Single substitutions in a minibinder against a bacterial HTH hxlR-type domain-containing protein

The starting design was a 71-residue minibinder that rested mainly through its second and third helices on the target, a bacterial HTH hxlR-type domain-containing protein. All structures and all effects on binding described here were computed, not measured.

Target sequence: MARSRFGEPAGEQIEVCPVTQTQDIIAGKWKIIILWNLSTQTRRFNELQRLLPNISKGILTRQLRELEEDQMVHREVYKEVPPKVEYSLTPLGQSFIPILQSMGEWSKKNLVSK

Starting binder sequence: EEHLTKEELIKRIKKLIKYLEKKYSEKDLPDSILIQMGAAKENIKEGAEEKNFRVNLNSLKIMVAHFEAQQ

Backbone model:
């Protein structure tokens, strides 16, 4: 997606920057917050929308789809009438939890005086 | 572990929460852990599906391991 301007280098000298790879997965206003809210519980679409004020359904749909494509989020469809759809963290998404913790700790230490 | 029953998951969650409350004061624990402890306690009190207790236990274990490794 947002490849650094290395583009398609000769391919031997410059590795893809690992931070950029992470940024490509979590980029945007909502993905980090979605991952955080899924770390506490599995959630349905409408619950996520209520937890994320001002997000449109279209935007939430797109954010969840991208997280699923990047294997951070699992979407489960239960065969019921009507069908129940729930979102959860994959093992890869769960492995990101320490990074989310560190972001919160950094903010508390550096951005919020208390 | 992934074959644990709902009751076994709840028991492990309670044991981990008790460990944290005995070892640390509330001010020593990061907000992430406090929030996850609260979410787990609410699920136990109100009842939840087995999968949510799995989320509670897995997330809390990950958070505690990360916190304690920074000692």

On the binder's third helix, Ile62, Met63 and His66 covered a helical patch of the target around Ile97, Pro98 and Gln101. Binder Asn52, Asn56 and Ser59 hydrogen-bonded to the target backbone at Thr42, Thr40 and Ser39, respectively. From the second helix, Ser32 lay against target Trp36 and Gln101, and Gln36 against target Thr40. Salt bridges joined binder Asp31, Glu49 and Lys51 to target Lys108, Lys84 and Glu86, respectively. Each step made one substitution in the best design so far and was compared with that design.

In the first step, the Glu49Leu variant showed poorer predicted binding and was dropped. Glu49, in a binder loop, had paired with target Lys84 while lying near the like-charged Glu86. Leucine found no lasting partner, and binder Asn52 stopped packing against target Gln41. The salt bridge was probably worth more than any relief from repulsion.

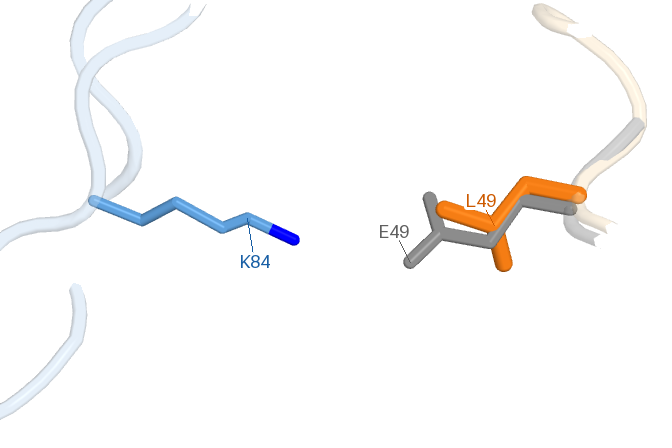
Glu49Leu is shown beside target Lys84, with the old side chain in gray, the new one in orange and the target in blue. Dashes in these pictures mark polar contacts in a single prediction; some don't hold up in repeat predictions, and the text doesn't count them.

The predicted verdict on Asn52Phe, in the third helix, was a large loss. The asparagine had hydrogen-bonded to both the backbone and side chain of target Thr42 and rested against Gln41. With phenylalanine, the binder could not be placed reliably. A bulky ring cannot supply those hydrogen bonds, which may explain the loss.

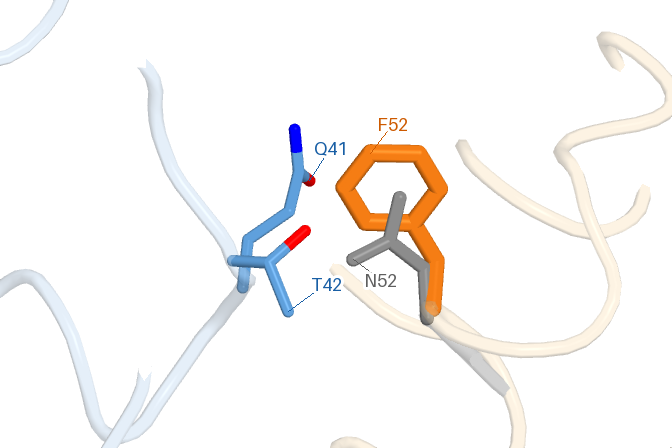
The Asn52Phe variant is laid onto the earlier design's pose, beside target Gln41 and Thr42.

With Ile33Val in place, predicted binding stayed about level. Both side chains at this second-helix position only grazed target Gln101, so the shorter one apparently gave up little. The starting design was retained.

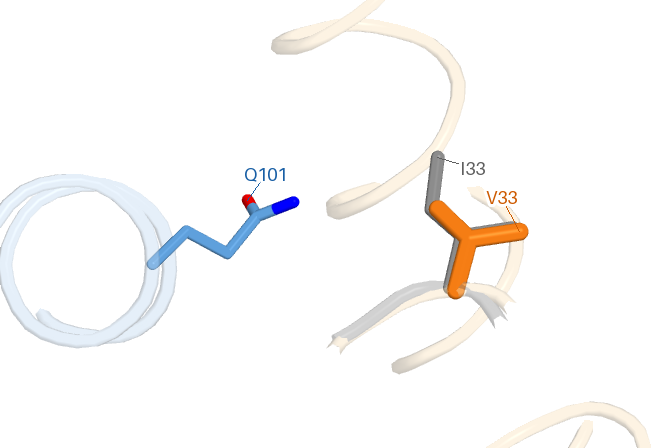
Ile33Val is shown with target Gln101.

According to the structural model, His66Ile greatly decreased binding to the target. The third-helix histidine had lain against target Pro98 and Gln101 and hydrogen-bonded to Ser102, whereas the variant had no dependable bound arrangement. A flat, polar ring may have suited this surface better than a branched hydrocarbon, and His66 was kept.

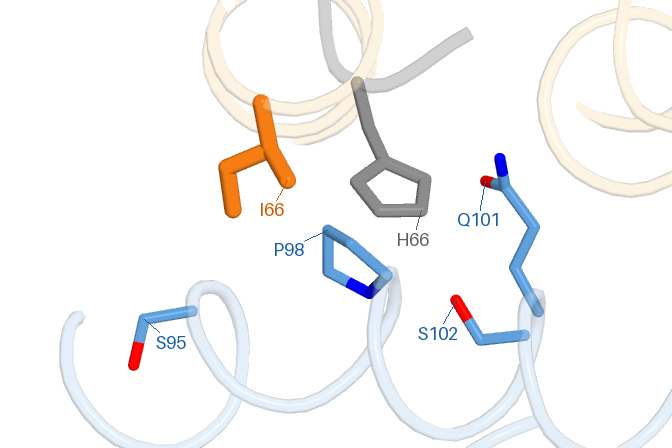
His66Ile is shown with target Ser95, Pro98, Gln101 and Ser102.

As for Asn43Glu, this variant was predicted to bind much more loosely and was discarded. Asn43, on the binder's second helix, had made only marginal contact with target Gln41, yet glutamate left the binder's placement uncertain. That light contact did not explain so large an effect.

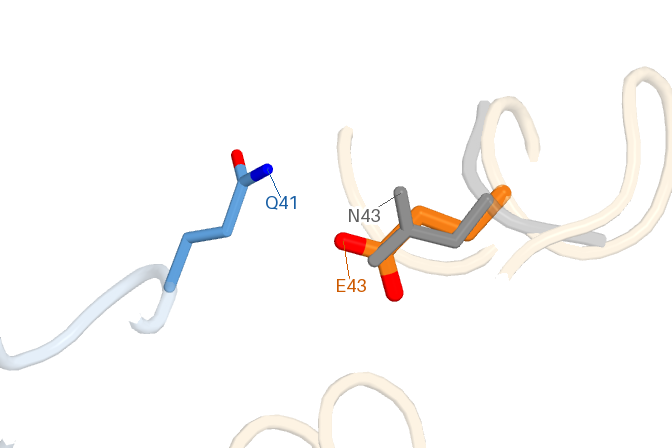
Asn43Glu is shown beside target Gln41.

The Lys51Arg variant showed improved predicted binding and became the best design so far. Like lysine, arginine at this third-helix position formed a salt bridge with target Glu86 and a hydrogen bond with Tyr78, despite the nearby positive charge of Lys84. It also packed against Tyr78, and the fit of its flat guanidinium group to an aromatic ring plausibly contributed. Elsewhere, binder Gln36 gained a hydrogen bond to the backbone of target Ser39 and binder Glu49 was no longer close to target Glu86, although binder Asn52 lost its packing against target Gln41.

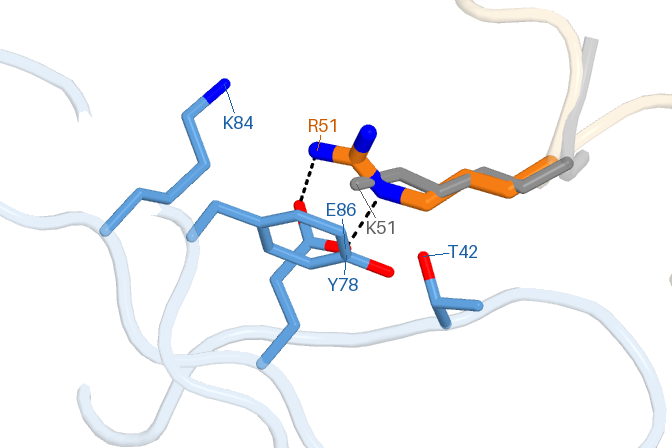
Lys51Arg is shown among target Thr42, Tyr78, Lys84 and Glu86.

Built on that design, the Asn58Phe variant showed poorer computed binding and was set aside. Both residues at this third-helix position merely brushed target Gln94. The ring gained no packing, but the contacts offered no clear cause for the decline.

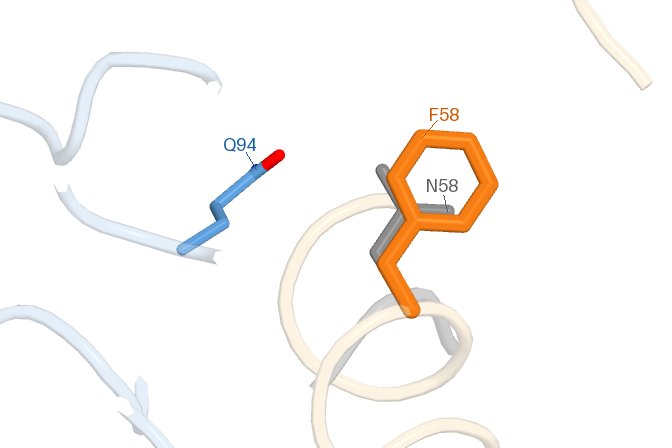
Asn58Phe is shown near target Gln94.

For Asn43Arg, the computed verdict was a large loss. In the best design so far, binder Asn43 hydrogen-bonded to target Gln41. Arginine kept that bond, packed against Gln41 and added a bond to the backbone of target Thr40, but it also approached the target's own Arg43. Repulsion may have outweighed the new contacts. Since glutamate had also fared badly, the broader inference was that this position preferred a small, neutral side chain, and asparagine stayed.

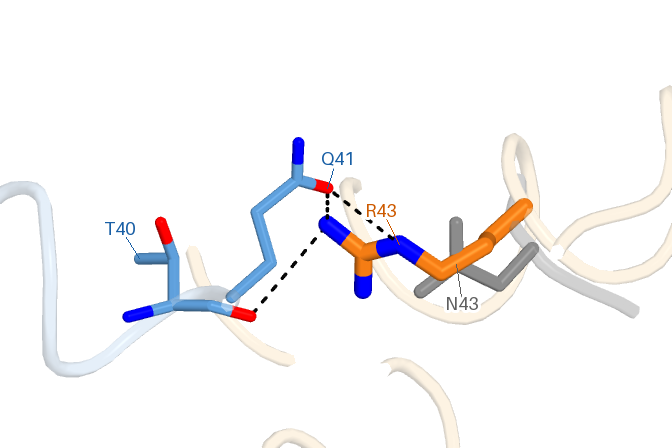
Asn43Arg is shown with target Thr40 and Gln41.

With Glu49Tyr in place, modelled binding fell. The loop residue exchanged its salt bridge to target Lys84 for a hydrogen bond to target Glu80. Packing was also lost between binder Ile35 and target Trp36, and between binder Gln36 and target Thr40. Together with the leucine result, this suggested that the negative charge mattered, and Glu49 was retained.

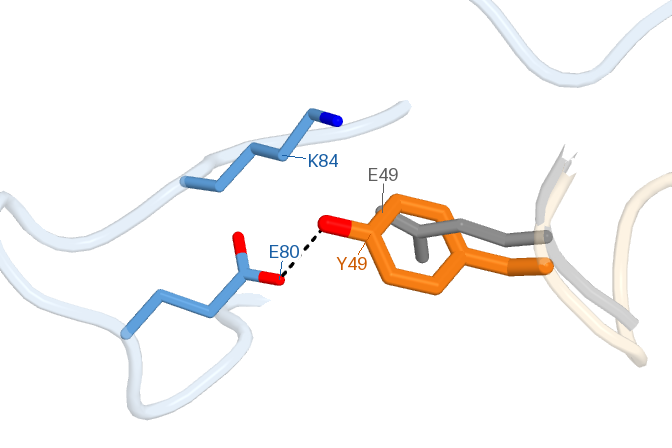
Glu49Tyr is shown with target Glu80 and Lys84.

In the structural model, Arg51Tyr sharply decreased binding and was rejected. No trustworthy bound structure emerged to compare with arginine's contacts to target Tyr78 and Glu86. Tyrosine cannot form the salt bridge, and its rigid ring may also have fitted poorly where a flexible chain had reached the target's strands.

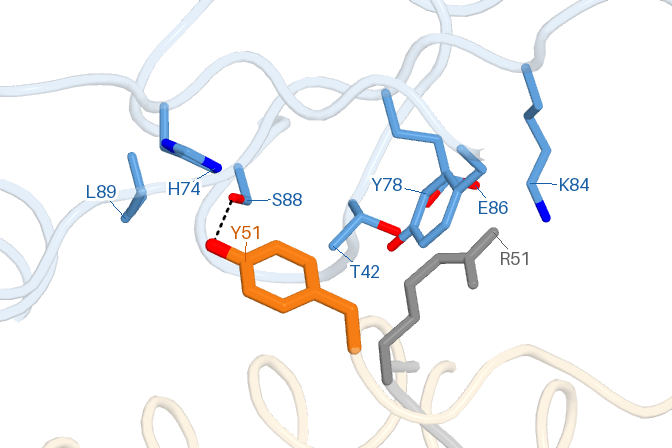
Arg51Tyr is shown among target residues including Thr42, Tyr78, Lys84 and Glu86.

Carrying Arg51Asn, the binder was expected to hold the target more loosely. Asparagine preserved the hydrogen bond to target Tyr78 but lost the packing on that ring and the salt bridge to Glu86. Binder Glu49 again lay near target Glu86, and binder Gln36 lost its bond to the backbone of target Ser39. The hydrogen bond to Tyr78 alone appeared insufficient, and the variant was dropped.

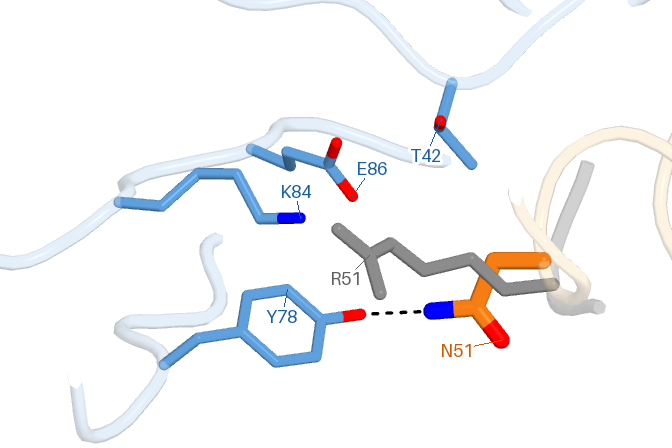
Arg51Asn is shown with target Thr42, Tyr78, Lys84 and Glu86.

The Arg51Glu variant showed reduced predicted binding, so arginine remained. Glutamate might in principle have paired with target Lys84, but it only skimmed target Thr42, and the contacts with Tyr78 and Glu86 disappeared. Taken together, the substitutions at binder position 51 pointed to a preference for a long, positively charged side chain.

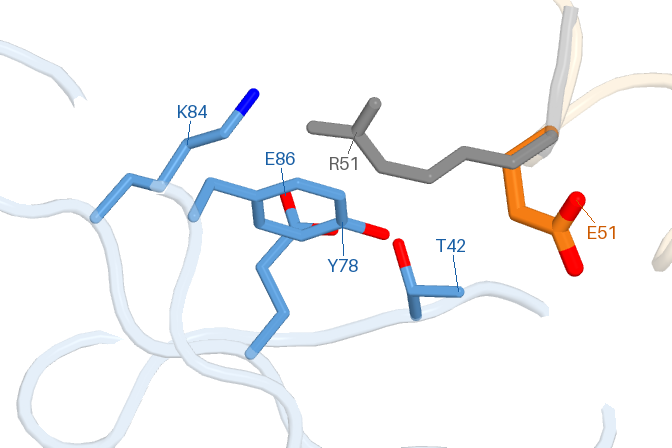
Arg51Glu is shown with target Thr42, Tyr78, Lys84 and Glu86.

The Ser59Pro variant showed far poorer predicted binding and was discarded. Serine had hydrogen-bonded to the backbone of target Ser39 from the middle of the third helix, and with proline the binding arrangement became uncertain. Proline lacks both the hydroxyl and the backbone amide hydrogen that a helix relies on, so it may have distorted the helix as well as removing the bond.

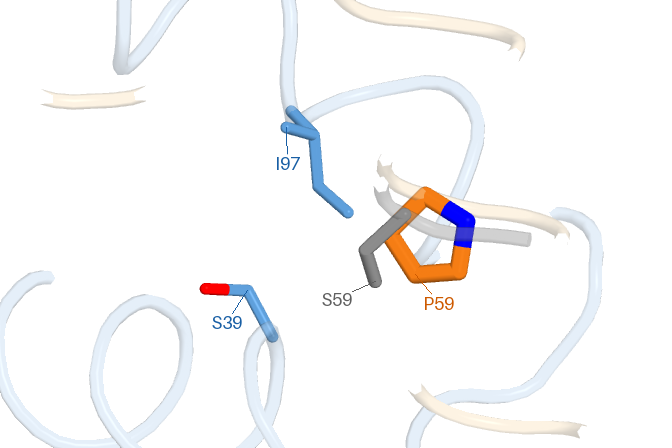
Ser59Pro is shown beside target Ser39 and Ile97.

The predicted verdict on Gln36Met was a gain, and it was carried forward with Lys51Arg. Methionine at this second-helix position kept glutamine's packing against target Thr40 and gave up the hydrogen bond to the backbone of Ser39. No new contact explained the improvement, although a nonpolar side chain may have been less costly to bury than an amide.

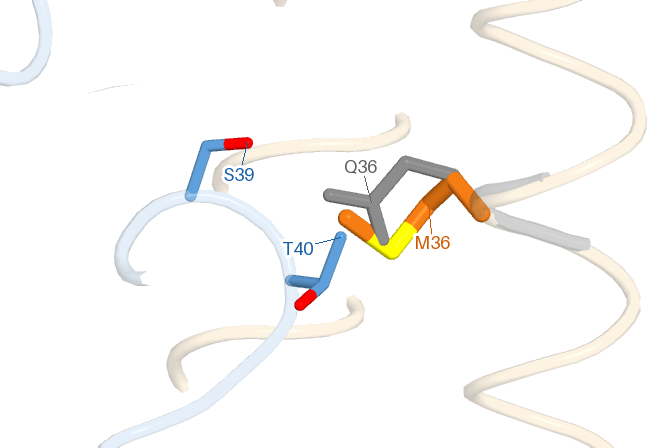
Gln36Met is shown with target Ser39 and Thr40.

With Met63Ala in place, predicted binding rose, and this substitution was also kept. The third-helix methionine had packed against target Trp36, Ile97 and Gln101, whereas alanine retained only the hydrogen bond from its own backbone to Gln101. Binder Met36, however, left target Thr40 and took over the packing against target Trp36 and Ile97. Shrinking residue 63 apparently let the other methionine occupy this hydrophobic patch more favorably. Alanine was not tested without binder Met36, so its benefit may have depended on that residue.

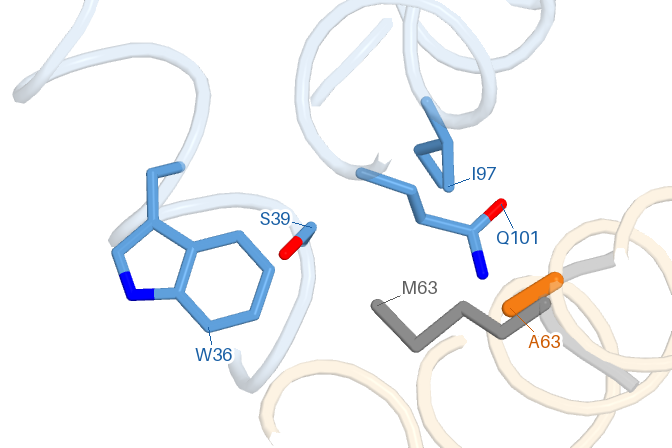
Met63Ala is shown among target Trp36, Ser39, Ile97 and Gln101.

According to the model, Asn58His decreased binding and was not adopted. Histidine, like asparagine, scarcely reached target Gln94, while binder Asn52 lost its hydrogen bond to the backbone of target Thr42. Both rings tried at position 58 were thus unfavorable, perhaps through indirect effects on how the third helix sat.

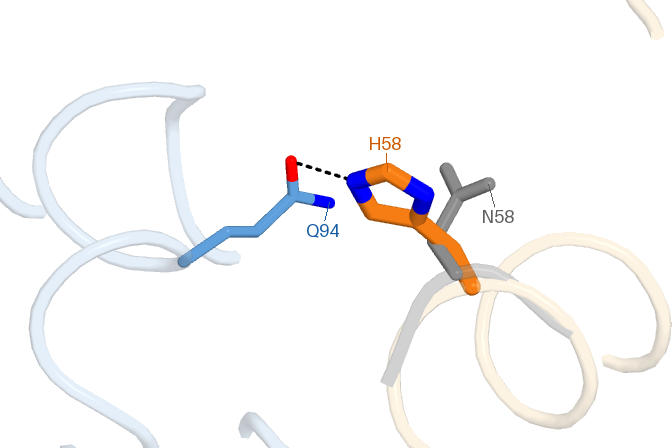
Asn58His is shown near target Gln94.

As for Ser59Asn, the variant was predicted to bind much more loosely, and serine was retained. Asparagine kept the bond to the backbone of target Ser39, added one to Gln94 and packed against Ile97. However, binder Ile35 and Met36 both left target Trp36, for Thr40 and Ser39 respectively, and binder Asn52 lost its bond to the backbone of target Thr42. The larger side chain seemed to gain local contacts by displacing more valuable ones.

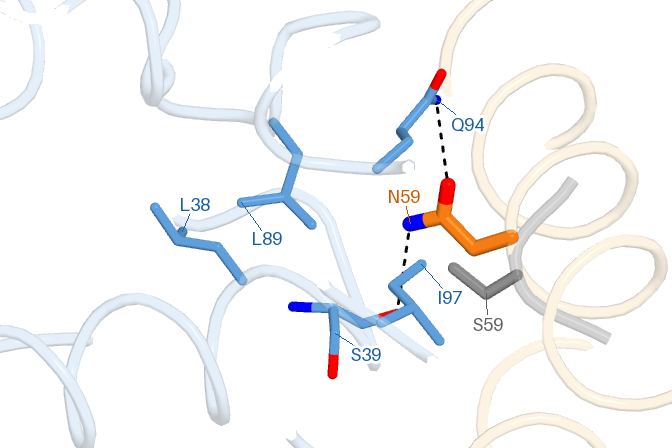
Ser59Asn is shown among target Leu38, Ser39, Leu89, Gln94 and Ile97.

The best design overall combined Lys51Arg, Gln36Met and Met63Ala. Its predicted binding was far better than that of the starting design, and its interface was modelled with confidence.

Final binder sequence: EEHLTKEELIKRIKKLIKYLEKKYSEKDLPDSILIMMGAAKENIKEGAEERNFRVNLNSLKIAVAHFEAQQ

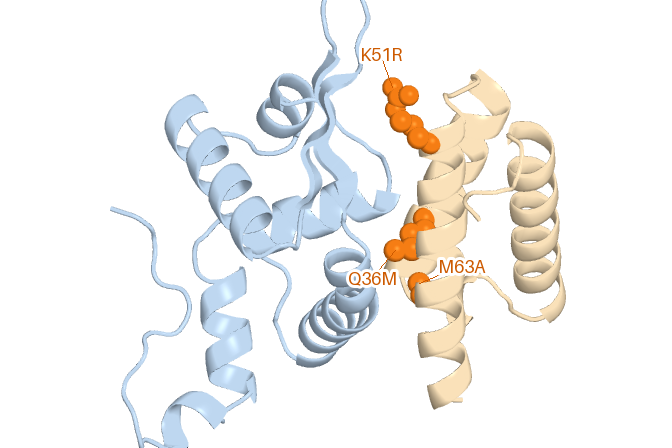
The whole final complex is shown with the target in pale blue, the binder in pale orange and the side chains that differ from the start as orange spheres.

Overall, the predictions favored nonpolar cover for the target's helical patch. Binder Ile35 and Met36 lay on target Trp36, binder Met36 and Ile62 on target Ile97, and binder Ile62 and His66 on target Pro98, with a small residue at position 63 apparently leaving room for the methionine. Along target Ser39 to Thr42, the favored design used short, neutral hydrogen-bonding side chains: Asn43, Asn52, Asn56 and Ser59. Near the target's strands, the predictions favored glutamate at binder position 49 and arginine at 51, which in the final model paired with target Glu86 and packed against Tyr78. Binder Pro30, Asp31, Ser32, Ile35, Val55, Asn56 and Ile62 all made contacts but were never varied, so their preferences remained untested.

The predictions disfavored removing the charge at binder position 49 or 51, placing long charged residues at 43, adding rings at 52 or 58, exchanging His66 for isoleucine, and replacing Ser59 with proline or a larger amide. They favored side chains that fitted alongside the existing packing and backbone hydrogen bonds over those that simply added contacts.